# Mutating a minibinder against a SPASM domain protein

The binder covered an exposed strand of its target, a 4Fe4S-binding SPASM domain-containing protein from an unclassified Azospirillum, along with the neighbouring loops and helices. All structures and effects on binding described here came from computational prediction, and none from laboratory measurement.

Target sequence: MTEIDTIRDLPEGMTRLCLDPWQYVEFQTNGAVTPCCNRPAIGTLEMQSLEDILNGEAARRLRADLLTGHPDLHCRRCHIRAPAQPNELRSSVSDLLAEVVPASRPVG

Starting sequence of the 64-residue minibinder: QLHKYGKAKVILVRPENGKEEEKAEEIEFDSLNDMAEALYEDLRNFKSSSAHYKVYFLKPYVAQ

The predicted pose of the binder on its target:
């Protein structure tokens, strides 16, 4: 018996409009660090510094997968963040990061 | 500034208070790793394995 509850399925080639991988973590009592609720940890404070976790392979892969339109299963089934084109997400991330003054901007 | 300190909003969530989260606090830190270690040390003192911190960086932390 299959209900017709597929309205939130992510269309092919789309991603989620989600900034959490650039600005959010959760810390669990066992040391697990997760980038949002109910998904696998991206590292553990028992073994790694937070800086290493946030710059680690799992965190970078999560961010890259979202930006390139290849969200993993957990992001594809997210019922919080709206679908978006990868360019929309890239623009939102660029705006978020522009709040930090870049030291390398050329002087005209 | 980003090399020396940051700001985050932190929320301690405890299951016995599931509908009423603890008050959010804004914290300043001059070491991302020291902040995380302090919060993790605080968490290890809870009996409930479901307690957790939500951490929102008020400025994006880009690893330096």
């Amino acid at each position: 018996m299959t209900e017709i509850d597929t309205i939130r399925d992510l269309p092919e080639g789309m991603t989620r409009l989600c900034l959490d991988p650039w600005q959010y973590v959760e810390f669990q009592t066992n040391g697990a660090v997760t980038p949002c609720c109910n998904r696998p940890a991206i590292g553990t404070l028992e073994m790694q510094s937070l800086e290493d976790i946030l710059n680690g392979e799992a965190a970078r892969r999560l961010r890259a997968d979202l930006l390139t339109g290849h969200p993993d299963l957990h992001c594809r089934r997210c019922h919080i963040r709206a679908p978006a084109q990868p360019n929309e997400l890239r623009s939102s991330v660029s705006d978020l990061l522009a709040e930090v003054v870049p030291a390398s901007r050329p002087v005209g | 500034q980003l090399h020396k300190y940051g700001k985050a909003k932190v929320i301690l969530v405890r299951p016995e208070n599931g509908k009423e989260e603890e008050k959010a606090e804004e914290i300043e830190f001059d070491s991302l790793n020291d902040m995380a270690e302090a919060l993790y040390e605080d968490l290890r003192n809870f009996k409930s394995s479901s307690a957790h911190y939500k951490v929102y960086f008020l400025k994006p932390y880009v690893a330096q």

In the starting model, the binder's third strand paired with the target, its Tyr53, Val55 and Phe57 making backbone hydrogen bonds to target Phe27, Val25 and Gln23, respectively. The binder's helix lay over target Phe27, Leu45 and Leu50, and its Asn33 hydrogen-bonded to the backbone of target Leu50 and Glu51.

Each trial mutated the best binder so far, called the parent sequence, and was compared with it. Mutations were carried forward only where stated.

## 1. Positions 17, 52 and 56

Predicted affinity after mutating asparagine 17 to glycine, histidine 52 to tyrosine and tyrosine 56 to phenylalanine was essentially unchanged. Position 17 lay outside the interface. On the pairing strand, Tyr52 added target Glu26 to the existing Gln28 contact, and Phe56 added target Gln23 to Tyr24. These gains may have been offset as binder Tyr53 and Lys54 lost side-chain contacts with the same strand.

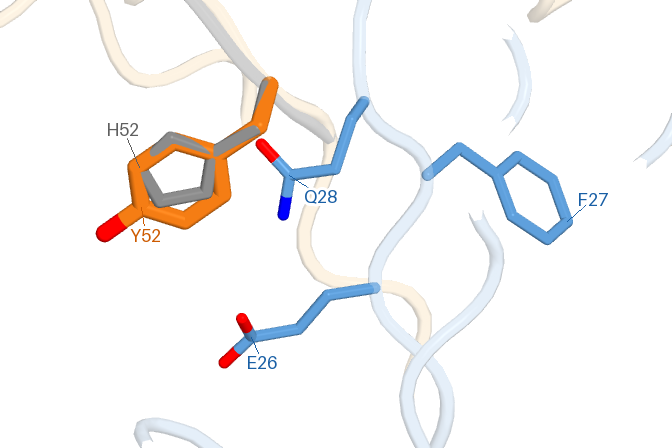
Histidine 52 to tyrosine beside target Glu26, Phe27 and Gln28, with the old side chain gray, the new one orange and target residues blue. In every panel, a dashed line is a polar contact in that particular model; the text counts only contacts that most of the models share.

## 2. Positions 36, 49 and 53

Mutating alanine 36 to leucine, serine 49 to asparagine and tyrosine 53 to isoleucine was expected to weaken binding greatly. Asn49 and Ile53 preserved their backbone hydrogen bonds, but Ile53 no longer lay against target Phe27. In the helix, Leu36 exchanged target Leu50 for Leu45, and binder Asn33 lost its hydrogen bonds, suggesting that the larger side chain disturbed the helix's fit.

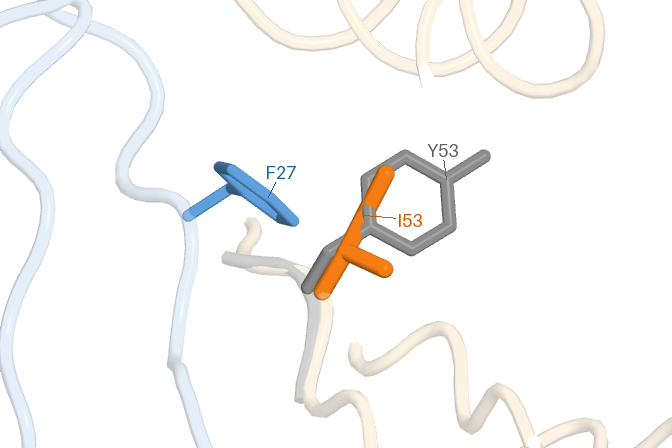
Tyrosine 53 to isoleucine beside target Phe27.

## 3. Positions 33, 40 and 55

The variant carrying asparagine 33 to aspartate, tyrosine 40 to glutamate and valine 55 to arginine came out far behind the parent sequence in predicted affinity. It could not be placed reliably on the target. In the parent's arrangement, Asp33 and Glu40 would have sat near acidic target Glu51 and Glu46, and Arg55 against nonpolar target Val25 and Phe27. Any of these mismatches could have contributed.

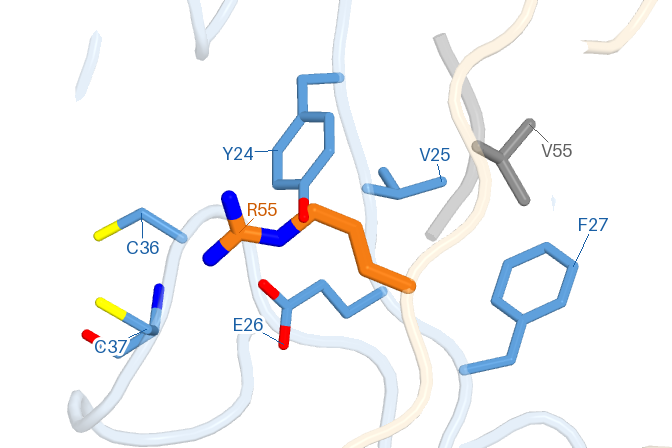
Valine 55 to arginine, with the variant overlaid on the parent's pose, near target Tyr24, Val25, Glu26 and Phe27.

## 4. Positions 3, 56 and 61

With histidine 3 to isoleucine, tyrosine 56 to phenylalanine and tyrosine 61 to phenylalanine, the binder was predicted to bind more readily. Tyr61, in the loop after the pairing strand, had only grazed target Trp22 and Glu51. Phe61 nestled among target Pro21, Trp22, Gln23, Tyr24 and Leu54 and made a backbone hydrogen bond to Trp22. Removing the hydroxyl plausibly let the ring settle into this largely nonpolar site, although the mutation was not tested alone.

Ile3 only brushed target Val100, and Phe56 stayed on target Tyr24. All three mutations were carried into the new parent sequence.

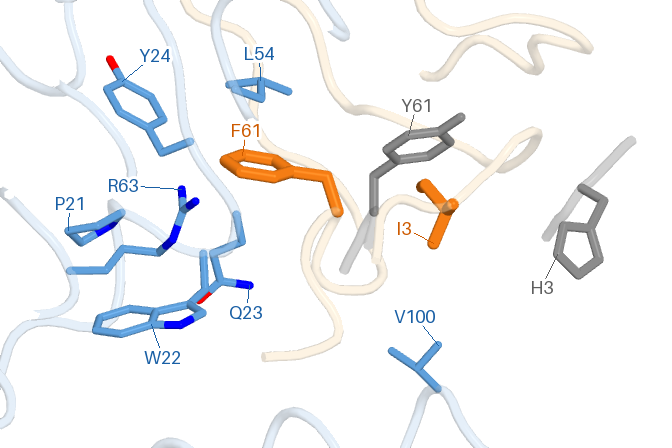
Tyrosine 61 to phenylalanine and histidine 3 to isoleucine, with target Pro21, Trp22, Gln23, Tyr24, Leu54 and Val100.

## 5. Positions 54, 55 and 60

Modelled affinity after lysine 54 to glutamine, valine 55 to threonine and proline 60 to lysine was reduced. Gln54 and Thr55 kept their partners, though threonine brought a hydroxyl to a nonpolar patch. Lys60 lost proline's contact with target Trp22, while binder Phe61 lost target Pro21 and its hydrogen bond to Trp22. The rigid proline may have held this loop in place.

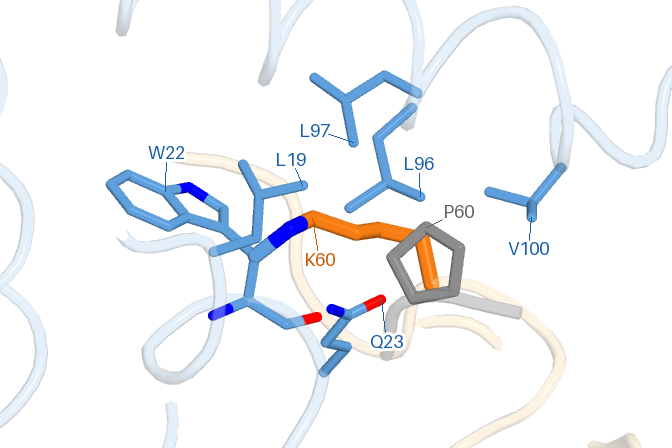
Proline 60 to lysine near target Trp22, Leu96, Leu97 and Val100.

## 6. Positions 51, 55 and 56

Changing alanine 51 to threonine, valine 55 to tryptophan and phenylalanine 56 to threonine was expected to weaken binding sharply. No dependable model of the complex emerged. Ala51 had made only marginal contact, so likelier causes were crowding by Trp55 against target Val25 and Phe27, or removal of the ring that had covered target Tyr24.

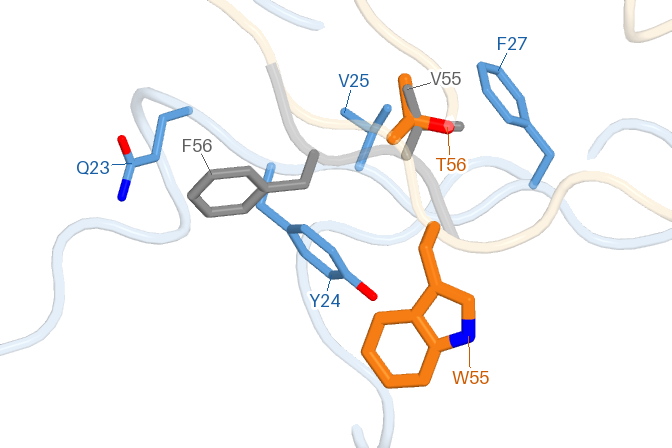
Valine 55 to tryptophan and phenylalanine 56 to threonine, with target Gln23, Tyr24, Val25 and Phe27.

## 7. Positions 57, 60 and 63

The variant with phenylalanine 57 to valine, proline 60 to tryptophan and alanine 63 to valine fell far behind the parent sequence in computed affinity. Val57 kept the backbone bond to target Gln23 but lost the side-chain contact. Trp60 reached target Leu19 and Gln23 while leaving Leu97, and Val63 met target Arg63. Binder Phe61 and Val62 lost target Pro21 and Trp22, respectively, so the added bulk may have unsettled the loop.

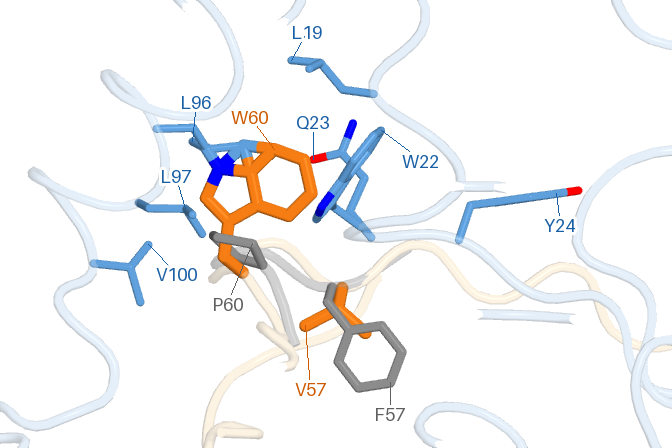
Proline 60 to tryptophan and phenylalanine 57 to valine, with target Leu19, Trp22, Gln23, Leu96 and Leu97.

## 8. Positions 4, 36 and 62

Carrying lysine 4 to arginine, alanine 36 to leucine and valine 62 to leucine, the binder was predicted to bind much less readily. Position 4 remained free of lasting contacts, and Leu62 kept target Arg63 but lost Trp22. Leu36 lost target Leu45, and the hydrogen bonds from binder Asn33 vanished as in trial 2, again suggesting too little room beneath the helix.

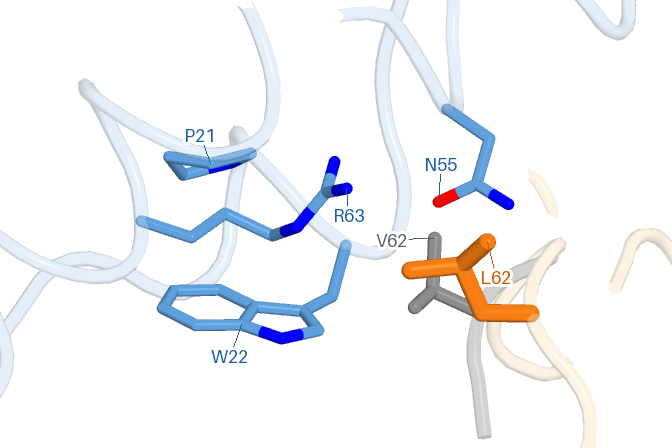
Valine 62 to leucine near target Pro21, Trp22, Asn55 and Arg63.

## 9. Positions 40, 61 and 62

Predicted affinity after tyrosine 40 to lysine, phenylalanine 61 to arginine and valine 62 to asparagine was lower. The binder moved on the target, and neither Arg61 nor Asn62 held a contact, consistent with polar groups being ill-suited to the area around target Trp22. In the helix, Lys40 hydrogen-bonded to the backbone of target Leu45 but gave up tyrosine's contacts with target Asn30, Gly31 and Glu46.

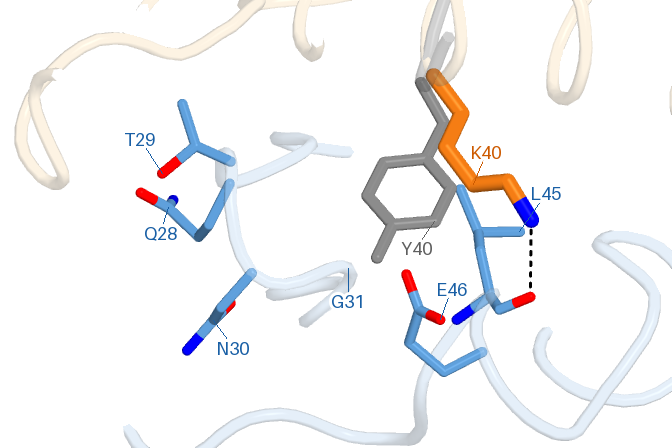
Tyrosine 40 to lysine near target Asn30, Gly31, Leu45 and Glu46.

## 10. Positions 43, 49 and 57

Mutating leucine 43 to asparagine, serine 49 to asparagine and phenylalanine 57 to tyrosine was expected to weaken binding severely. Asn49 and Tyr57 retained their predecessors' contacts. Asn43 replaced nonpolar contact with target Phe27 and Gln28 by a hydrogen bond to the Phe27 backbone, and binder Val55 lost its side-chain contact with target Val25. The new bond probably did not repay the lost hydrophobic cover.

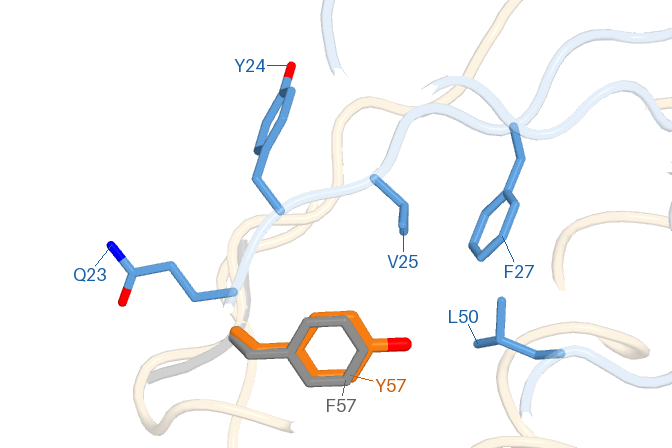
Phenylalanine 57 to tyrosine near target Gln23, Tyr24, Val25 and Leu50.

## 11. Positions 32, 33 and 61

The variant combining leucine 32 to valine, asparagine 33 to histidine and phenylalanine 61 to arginine came out behind the parent sequence in modelled affinity. Val32 still met target Leu50 and Glu51, but His33 lost asparagine's hydrogen bonds to their backbone. Arg61 again found no stable partner, and binder Pro60 lost target Trp22 and Leu96. Both helix and loop thus appeared less well anchored.

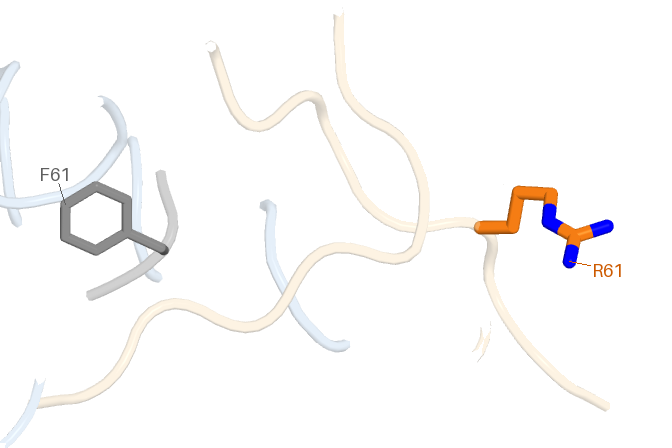
Phenylalanine 61 to arginine, with the old binder overlaid on the new pose and no target residue near enough to draw.

## 12. Positions 32, 55 and 61

With leucine 32 to valine, valine 55 to arginine and phenylalanine 61 to leucine, the binder was predicted to bind far less readily. It adopted a different position, although Val32 kept its partners. Arg55 lost the backbone pairing with target Val25, and Leu61 lay outside phenylalanine's site, just skimming target Val100 and Val101. With the pairing disrupted, leucine's own suitability remained uncertain.

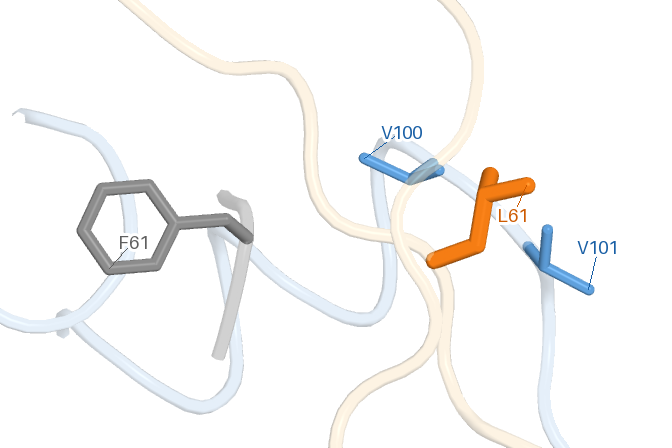
Phenylalanine 61 to leucine near target Val100 and Val101, with the old binder overlaid on the new pose.

## 13. Positions 4, 54 and 64

Computed affinity after lysine 4 to arginine, lysine 54 to isoleucine and glutamine 64 to tyrosine was reduced. Positions 4 and 64 stayed peripheral. Ile54 still contacted target Tyr24 and Glu26, but removed a positive charge beside that glutamate, and binder Phe56 lost Tyr24. Lysine may have suited this spot by offering both a hydrocarbon stem and a complementary charge.

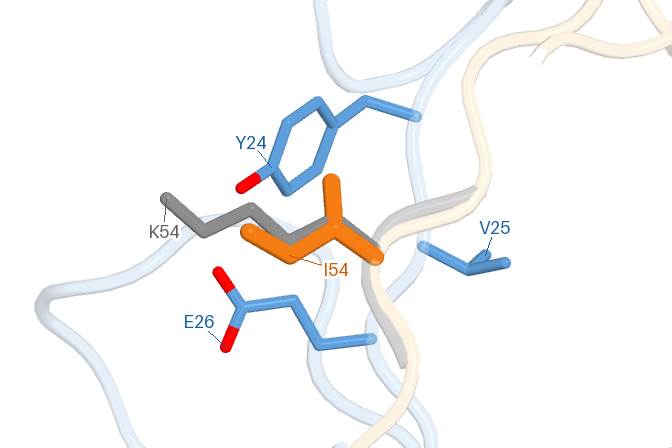
Lysine 54 to isoleucine beside target Tyr24, Val25 and Glu26.

## 14. Positions 36, 40 and 48

Changing alanine 36 to tryptophan, tyrosine 40 to histidine and serine 48 to aspartate was expected to weaken binding greatly. Trp36 reached the same target residues as alanine, but binder Asn33 lost its hydrogen bond to target Glu51. His40 made only glancing contact with target Thr29 and Gly31, and Asp48 with Thr29. Bulk at position 36 may again have displaced the helix.

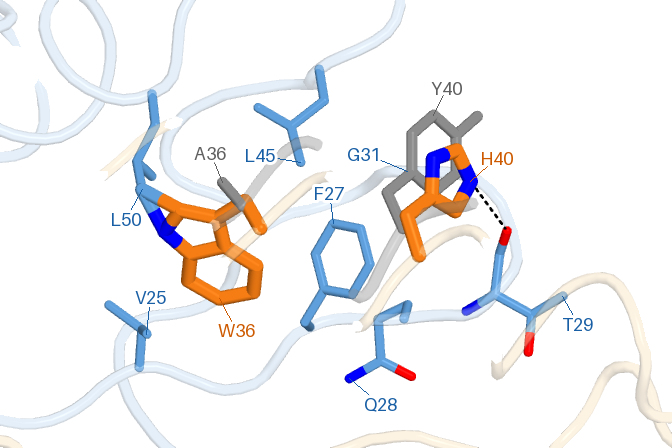
Tyrosine 40 to histidine and alanine 36 to tryptophan, with target Phe27, Thr29, Gly31, Leu45 and Leu50.

## 15. Positions 52, 56 and 63

The variant with histidine 52 to glutamate, phenylalanine 56 to tyrosine and alanine 63 to leucine came out about even with the parent sequence in predicted affinity. Glu52 lost target Gln28 and brought a like charge near target Glu26, apparently at little net cost. Tyr56 covered target Tyr24 as phenylalanine had, and Leu63 merely brushed target Leu97.

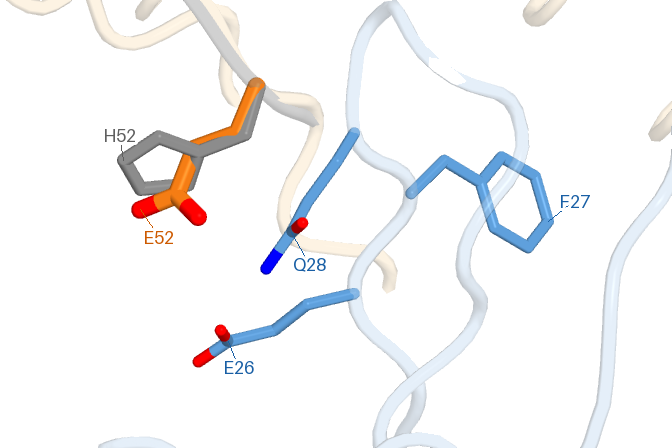
Histidine 52 to glutamate beside target Glu26, Phe27 and Gln28.

## 16. Positions 54, 57 and 63

Carrying lysine 54 to phenylalanine, phenylalanine 57 to methionine and alanine 63 to leucine, the binder was predicted to bind much less readily. The contacts did not explain this: Phe54 and Met57 kept their partners, and Leu63 gained target Val100. Loss of the charge beside target Glu26, or of the ring at binder position 57, was a possible cause.

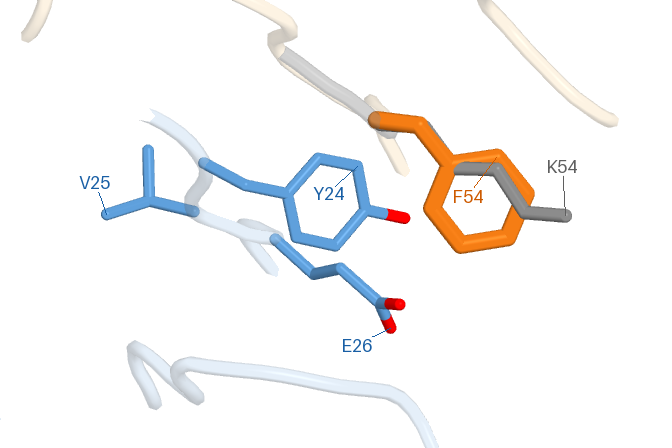
Lysine 54 to phenylalanine beside target Tyr24, Val25 and Glu26.

## 17. Positions 20, 40 and 63

Predicted affinity after glutamate 20 to isoleucine, tyrosine 40 to leucine and alanine 63 to leucine was improved. Leu40 gave up target Asn30 and Glu46, kept Gly31 and Leu45, and gained Thr29. One helical turn away, binder Arg44 formed a salt bridge with target Glu46 and a hydrogen bond to the backbone of target Thr29. The smaller leucine may have made room for arginine while preserving nonpolar contact.

Leu63 rested on target Val100, and Ile20 lay outside the interface. Their separate effects were unresolved, and all three mutations passed into the new parent sequence.

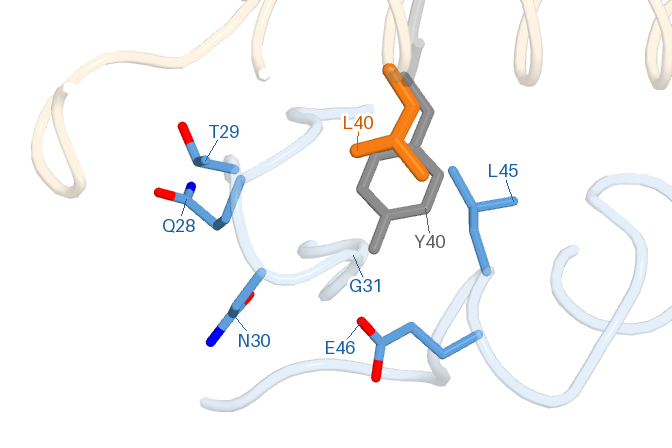
Tyrosine 40 to leucine near target Thr29, Asn30, Gly31, Leu45 and Glu46.

## 18. Positions 21, 30 and 52

Mutating glutamate 21 to valine, aspartate 30 to asparagine and histidine 52 to tyrosine was expected to leave binding much as it was. Binder positions 21 and 30 did not engage the target. Tyr52 added target Glu26 to Gln28, as in trial 1, again without evident benefit.

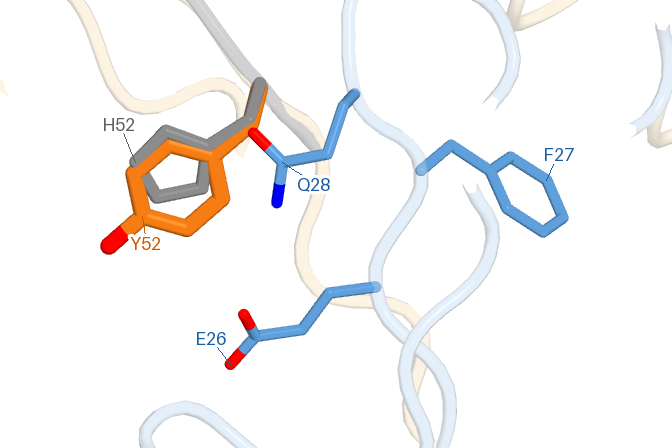
Histidine 52 to tyrosine beside target Glu26, Phe27 and Gln28.

## 19. Positions 32, 56 and 57

The variant with leucine 32 to valine, phenylalanine 56 to tryptophan and phenylalanine 57 to leucine trailed the parent sequence in modelled affinity. The shorter Val32 lost target Glu51, Trp56 lost target Gln23, and Leu57 kept its contacts. Further along, binder Pro60 lost target Trp22, and Phe61 lost target Pro21 and Gln23, suggesting that the strand mutations had loosened the adjoining loop.

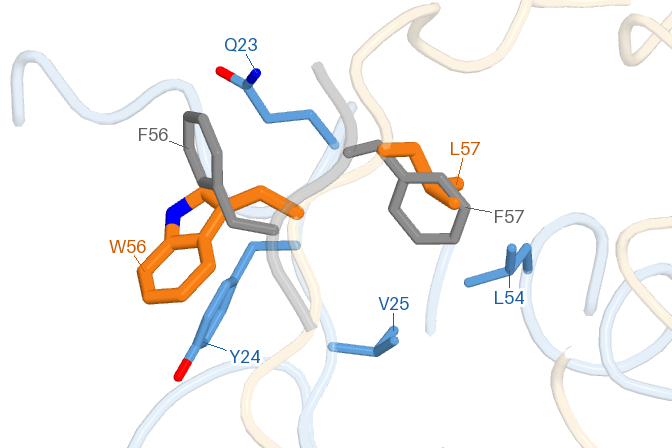
Phenylalanine 57 to leucine and phenylalanine 56 to tryptophan, with target Gln23, Tyr24, Val25 and Leu54.

## What the predictions favored at this target

The best design overall came from trial 17. It carried Ile3, Ile20, Leu40, Phe56, Phe61 and Leu63, had a confidently modelled interface, and was predicted to bind better than the starting design.

Final sequence: QLIKYGKAKVILVRPENGKIEEKAEEIEFDSLNDMAEALLEDLRNFKSSSAHYKVFFLKPFVLQ

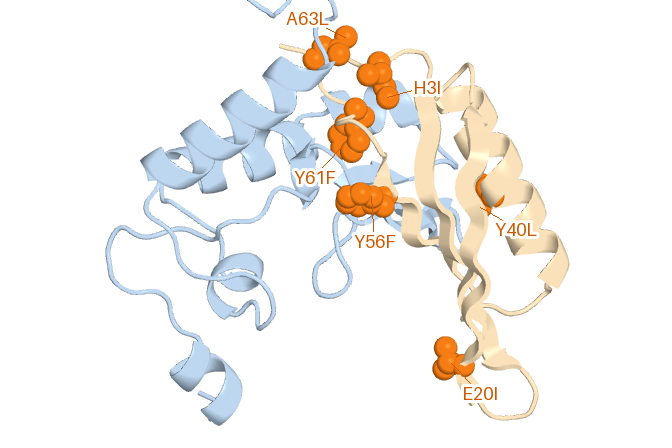
The whole final complex, with the target pale blue, the binder pale orange and side chains that differ from the start shown as orange spheres.

Because mutations came in groups, the preferences at single positions were inferences. The predictions favored a binder strand paired with target Gln23, Val25 and Phe27, carrying a compact nonpolar valine at 55, lysine at 54 beside target Glu26, phenylalanine or tyrosine at 56 over target Tyr24, and phenylalanine at 57. Position 52 was tolerant. In the following loop, they favored Pro60, Phe61 and Val62 around target Trp22.

On the binder's helix, they favored a small alanine at 36 among Leu32, Leu40 and Leu43, covering the target surface around Phe27, Leu45 and Leu50. Binder Asn33 supplied hydrogen bonds to the target backbone, and binder Arg44 paired with target Glu46.

The changes to avoid, judging from variants with weaker predicted binding, were added bulk at binder positions 36, 55 and 60, polar or charged replacements at 40, 43, 55 and 61, and removal of Asn33, Lys54 or Phe57.